# Nanobody design against a Hymenobacter DUF4375 protein

The target is a DUF4375 domain-containing protein from an unclassified Hymenobacter, possibly one domain of it.

Target sequence: MLDLQSLTDDELLNYVVDYAFQQEERLTELSVPVQTVYFISNFEAEFYNGGIQQFLTNSSGQFAKETAASFASIGASGLAALLQEAAALGPESTDEEALAKLNHELHAIYPTSAEGNVGDQLSSYLRNQPAESLPGISSPAAG

Starting nanobody: DVQLQASGGGSVQAGGSLRLSCVASQNIYFLNFMGWYRQVPGSQRERVALIFREEIKYAGSVEGRFTISRDNAKNSIYLQMNNLKPEDSAVYYCRAGLFGGYWGQGTQVTVSS

This is the structural model for those sequences.
Amino acid sequence: MLDLQSLTDDELLNYVVDYAFQQEERLTELSVPVQTVYFISNFEAEFYNGGIQQFLTNSSGQFAKETAASFASIGASGLAALLQEAAALGPESTDEEALAKLNHELHAIYPTSAEGNVGDQLSSYLRNQPAESLPGISSPAAG
Amino acid sequence: DVQLQASGGGSVQAGGSLRLSCVASQNIYFLNFMGWYRQVPGSQRERVALIFREEIKYAGSVEGRFTISRDNAKNSIYLQMNNLKPEDSAVYYCRAGLFGGYWGQGTQVTVSS
């Protein structure tokens, strides 16, 4: 059991990221906060690796709508809108101009938005969740 | 907090090789997102090489010439750079973790023609 109050924001976020990827075969059985971390983390990894086209064409692309919703949940509404555009294009899009434009727009702002940095927003989101929804984490607020 | 120390940069003629090292002050998760980035003054940092779990990806401009690897027992990642070109000149930064992550202080690579 990790004490929520003893973790820095980076430690908390990376711990949940690590857990989410370890459990991804059971993704739909994980709590909503853990799923949110998974979708945003998977997007960042795929996007940094091969841009929006890689995100859409790899297995991550089947969750493009859930990824957009996850960005909305943490308050990153501009990024959520761009991910909705990605979802509308879909994994088999041959519209190279639309993909290039979307990729350029995302590179111009990610990992930030008008509301702040995605990592900070995601950490803040996690601290607002019930401790029982976070794997192996406890909160002293119950005491 | 985690500290990353990058080293191994230097000056080399075109066609030469260098090996960069990055040592973490503590174990940085088995499934961590790890990589090398580089920056030329006045430009954004660009991705050079990335390990995500067992998958390794390279920027197209370095594929076939650079090799990223890690040694978990030493809390280290490496970048073997072969057939260096003048356009590879930059400060090279190691990174571990997502969402900003942890960054090394950088090591200068200079390739002369």

The site is mostly helical, spanning target residues D10 to F21 and V37 to N49, with further residues between Y110 and L122. Numbering is sequential along each chain, rather than following an antibody scheme. All structures and binding outcomes here are computed, not measured.

## 1. Positions 31 and 53

Mutating L to D at position 31 (CDR1) and R to D at position 53 (CDR2) is predicted to be damaging, and the start remains the working design. No reliable pose emerges. Originally, L31 grazes target D18, while R53 rests on target F21 and forms a salt bridge with target E24. Both new carboxylates may be repelled by this acidic surface.

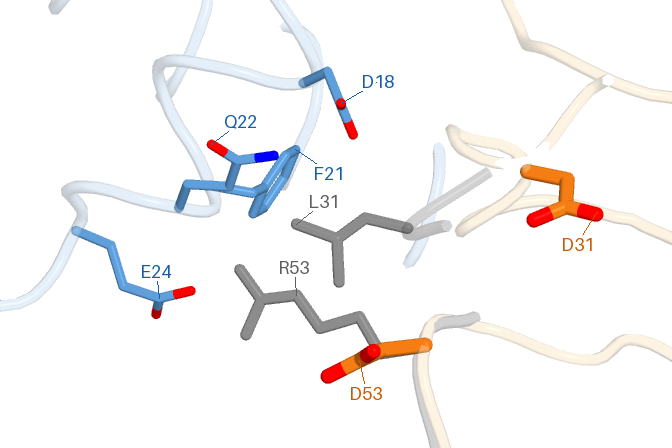
L to D at position 31 and R to D at position 53 on the earlier pose, near target D18, F21 and E24 (old side chains gray, new orange, target blue). These views use one predicted model apiece and draw its polar contacts as dashes; the description keeps to bonds found in a majority of the models.

## 2. Positions 30, 50 and 101

Computed binding goes up with F to N at position 30 (CDR1), L to T at position 50 (CDR2) and G to D at position 101 (CDR3). This becomes the working design. T50 hydrogen-bonds to target N49, where leucine only packed, and binder F33, F52 and E55 also gain contacts there. N30 brushes target D18, and D101 has no stable contact. A polar partner plausibly suits the target's amide, but no mutation is isolated.

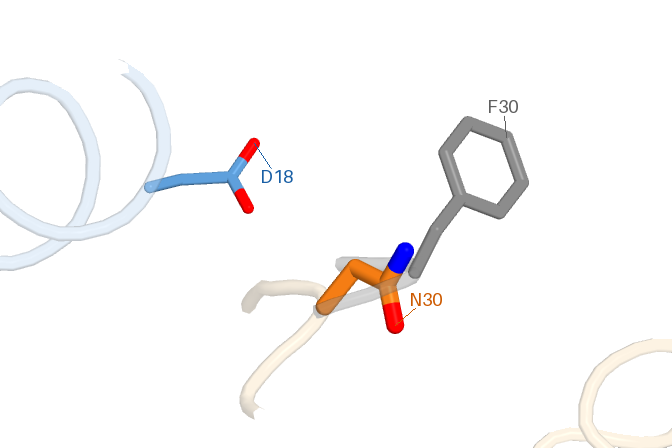
F to N at position 30, beside target D18.

## 3. Positions 29, 50 and 57

Y to S at position 29 (CDR1), with T to L at position 50 and K to T at position 57 (both CDR2), is expected to reduce affinity sharply. The pose shifts. S29 gains a backbone hydrogen bond with target N14, but binder positions 33, 50 and 57 all lose target N49, which may outweigh it.

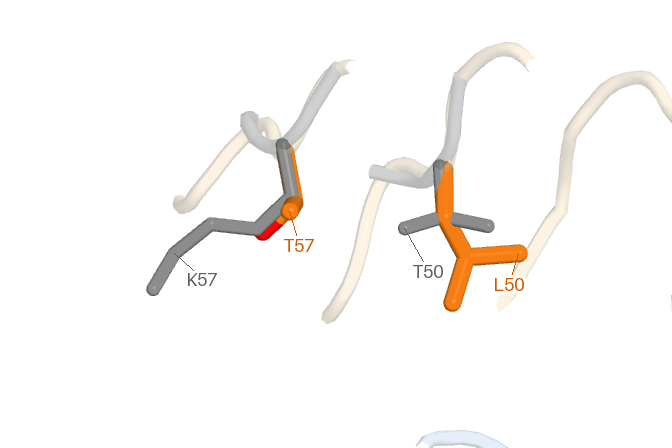
K to T at position 57 and T to L at position 50, with the old binder laid onto the new pose.

## 4. Position 57

With K to Y at position 57, the nanobody is less likely to bind, by the model. Lysine lies against target N49, which tyrosine hardly reaches; perhaps the rigid ring fits poorly here. A new hydrogen bond from binder N30 to target N14 does not compensate.

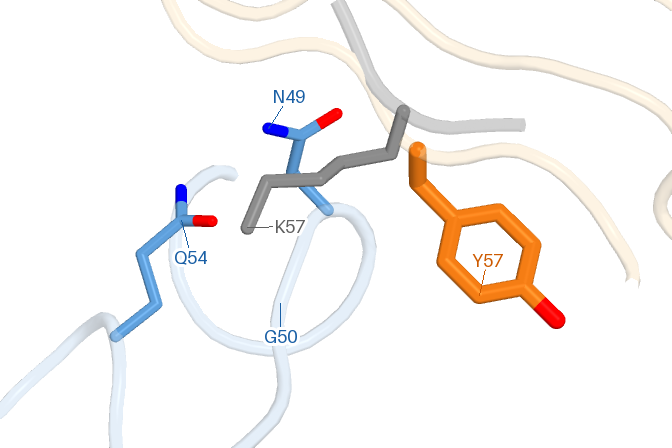
K to Y at position 57, near target N49, G50 and Q54.

## 5. Positions 29, 50 and 55

Computed binding falls steeply with Y to S at position 29, T to L at position 50 and E to R at position 55 (CDR2). The binder gives up the hydrogen bonds from T50 to target N49 and from E55 to target N49, Q54 and N58. In a shifted pose, R55 replaces binder R53 as the partner of target E24, apparently a poor trade. S29 makes no lasting contact.

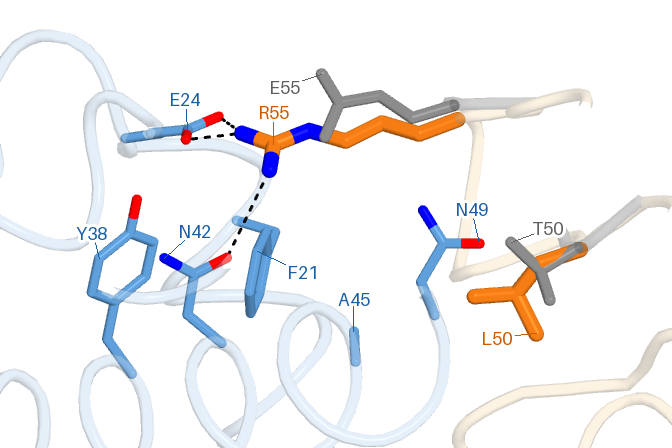
E to R at position 55 and T to L at position 50, with the old binder on the new pose, near target E24 and N49.

## 6. Positions 29 and 32

Y to S at position 29 and N to F at position 32, both in CDR1, are together predicted to be damaging. F32 packs against target F21, which asparagine only skims, while position 29 stays unengaged. These contacts do not explain the decline.

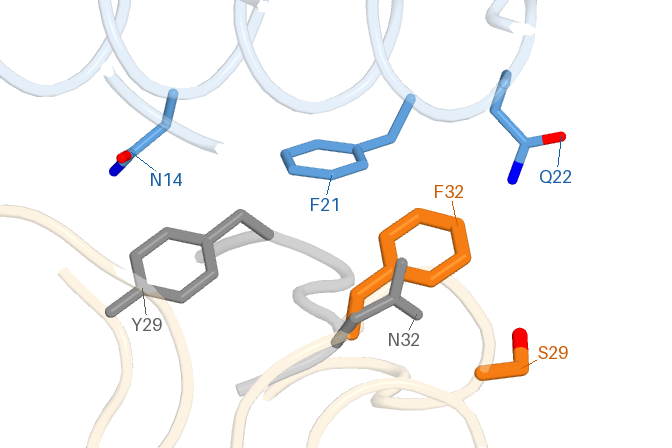
N to F at position 32 and Y to S at position 29, near target N14, F21 and Q22.

## 7. Position 55

E to K at position 55 is expected to reduce affinity. Although glutamate sits near the like charge of target E46, lysine finds no steady partner, and the pose moves. As with arginine, losing the hydrogen bonds to target N49, Q54 and N58 seems to cost more than relieving repulsion gains.

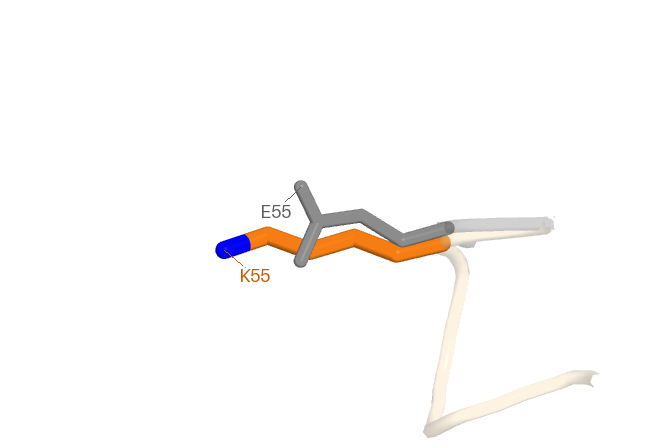
E to K at position 55, with the old binder laid onto the new pose.

## 8. Positions 33 and 57

F to G at position 33 (CDR1) with K to T at position 57 is predicted to be advantageous, and both carry forward into the working design. Glycine gives up the ring's packing on target A45, Y48 and N49, while T57 hydrogen-bonds to target N49. The nanobody repositions: its D1, N30 and N32 gain contacts with target D10, V17 and S41, respectively, and R53 loses its salt bridge. Removing bulk may let CDR1 settle closer, though the mutations' effects cannot be separated.

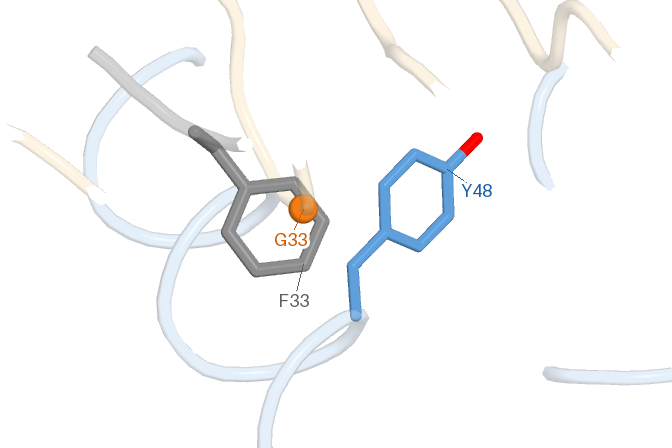
F to G at position 33 beside target Y48, with the old binder on the new pose.

## 9. Position 34

By the model, M to L at position 34 (CDR1) makes binding more likely, giving a new working design. Neither side chain holds a target contact, and binder F52 loses target F21, so contacts do not account for the gain. This position usually faces the nanobody core, where leucine might support the loop better.

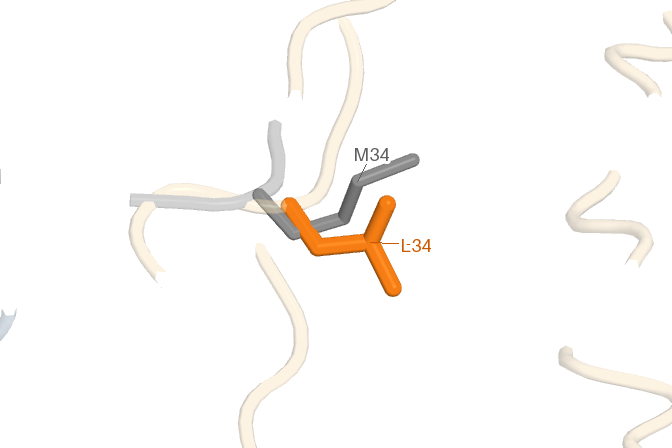
M to L at position 34, with no target residue nearby.

## 10. Position 99

F to L at position 99 (CDR3) is predicted to be severely damaging. Phenylalanine fills a largely hydrophobic pocket formed by target L13, V17, I40, S41, V118 and L122. Leucine packs against only L13, I40 and S41 of these, and loses the backbone hydrogen bond to target G119. It probably underfills the pocket.

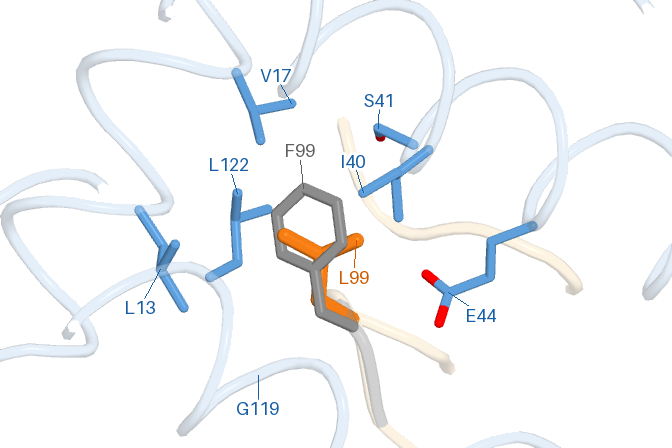
F to L at position 99, among target L13, V17, I40 and L122.

## 11. Position 95

Computed binding goes far down with R to K at position 95 (CDR3). Arginine lies against target Y48, whereas lysine has no stable contact, and nearby backbone hydrogen bonds from binder F99 and G100 to target G119 and Y48 disappear. Charge is unchanged, suggesting that the flat guanidinium group matters against the aromatic ring.

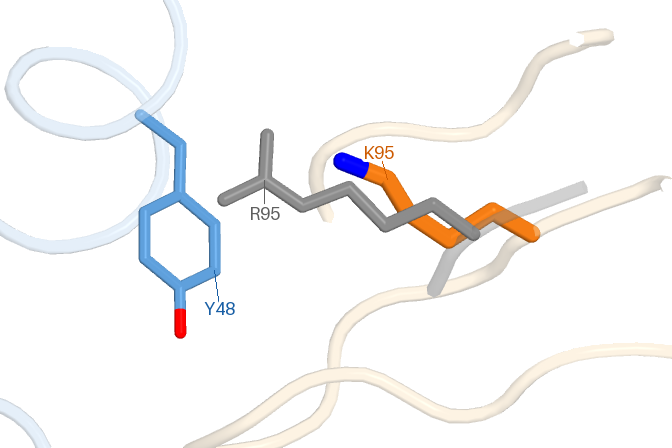
R to K at position 95, beside target Y48.

## 12. Positions 30 and 95

N to L at position 30 with R to I at position 95 is expected to reduce affinity greatly, and the model cannot place the nanobody confidently. Leucine cannot reproduce N30's side-chain hydrogen bonding with target D18, and isoleucine, like lysine, lacks a guanidinium for target Y48. Either loss could contribute.

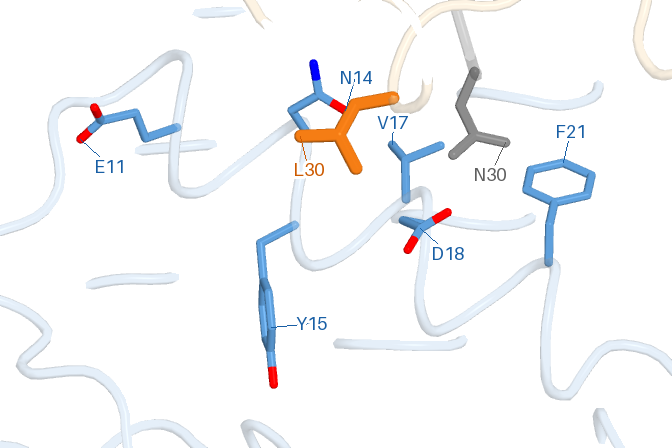
N to L at position 30 on the earlier pose, near target N14, V17 and D18.

## 13. Position 53

R to N at position 53 leaves the nanobody much less likely to bind, by the model, and without a dependable pose. In the working design, R53 packs on target F21 with no salt bridge. Since both asparagine and aspartate accompany loss of the pose, arginine's reach or positive charge probably matters.

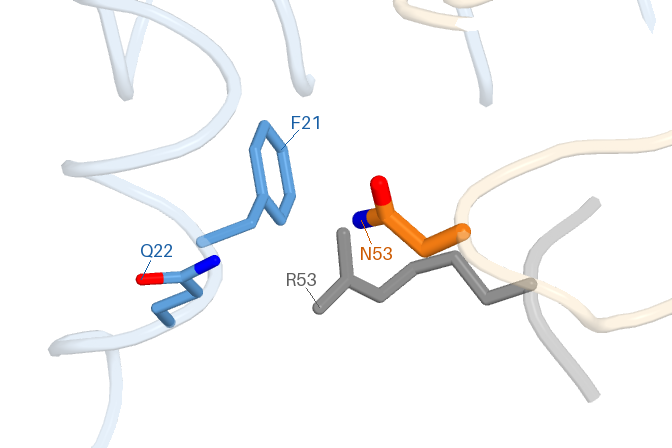
R to N at position 53, near target F21 and Q22.

## 14. Positions 30 and 100

Mutating N to Y at position 30 and G to Y at position 100 (CDR3) sends computed binding sharply down. Y30 packs on target N14 and D18 without asparagine's hydrogen bond. Y100 reaches target N117, G119 and D120, but glycine's backbone bonds to target E44 and Y48 vanish. The added bulk may displace both loops.

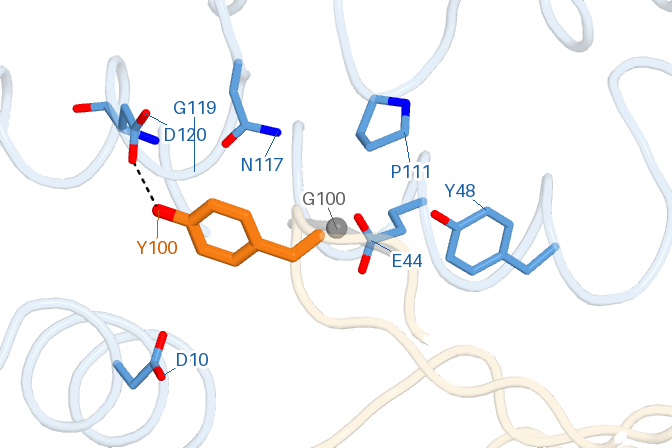
G to Y at position 100, near target E44, Y48, N117 and D120.

## 15. Positions 27 and 32

N to E at position 27 and N to R at position 32, both in CDR1, are predicted to be highly damaging. Position 27 loses its backbone hydrogen bond with target N14. In a shifted pose, R32 reaches target D18 and F21, abandoning asparagine's hydrogen bonds to target S41 and E44. One salt bridge apparently cannot replace that network.

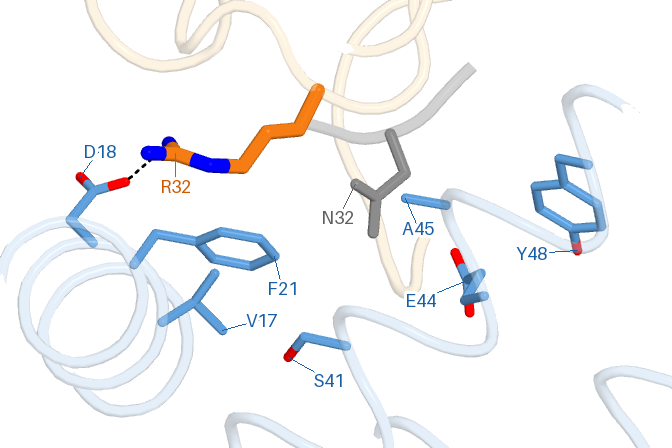
N to R at position 32, near target D18, F21, S41 and E44.

## What the target wants

Design 9 is the best overall, with a confidently modelled interface and much better predicted binding than the start. It carries N30, G33, L34, T50, T57 and D101.

Final nanobody: DVQLQASGGGSVQAGGSLRLSCVASQNIYNLNGLGWYRQVPGSQRERVATIFREEITYAGSVEGRFTISRDNAKNSIYLQMNNLKPEDSAVYYCRAGLFGDYWGQGTQVTVSS

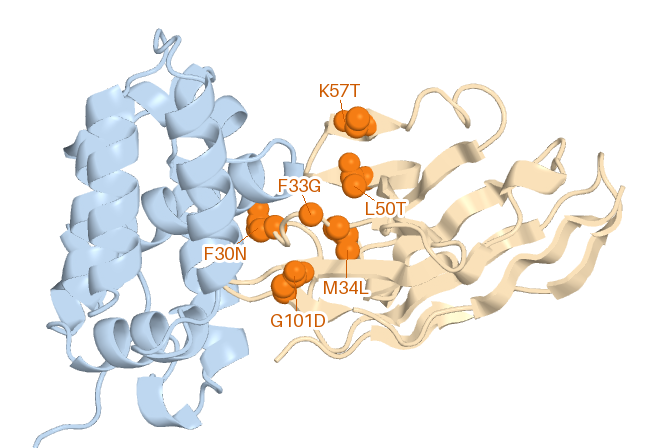
The final complex, with the target pale blue, the binder pale orange and mutated side chains as orange spheres.

The predictions most clearly favor three binder residues: aromatic F99 in the hydrophobic pocket, R95 against target Y48, and R53 against target F21. Leucine is preferred over methionine at binder position 34, away from the interface.

On evidence from combined mutations, they also favor small polar residues at binder positions 30 and 32, bonding to target D18, S41 and E44, and glycine at 33 and 100. Binder Q26 and N27 hydrogen-bond to target N14, while D101 rests on target Y48 and P111. T50 and T57 arrive in improved designs but keep no steady contact in the final model.

The predictions argue against shortening the side chains at binder positions 53, 95 and 99, putting bulky ones at 30, 32, 57 or 100, and placing positive charge at 55. Although the target is acidic, new salt bridges do not make up for lost hydrogen bonds in these models.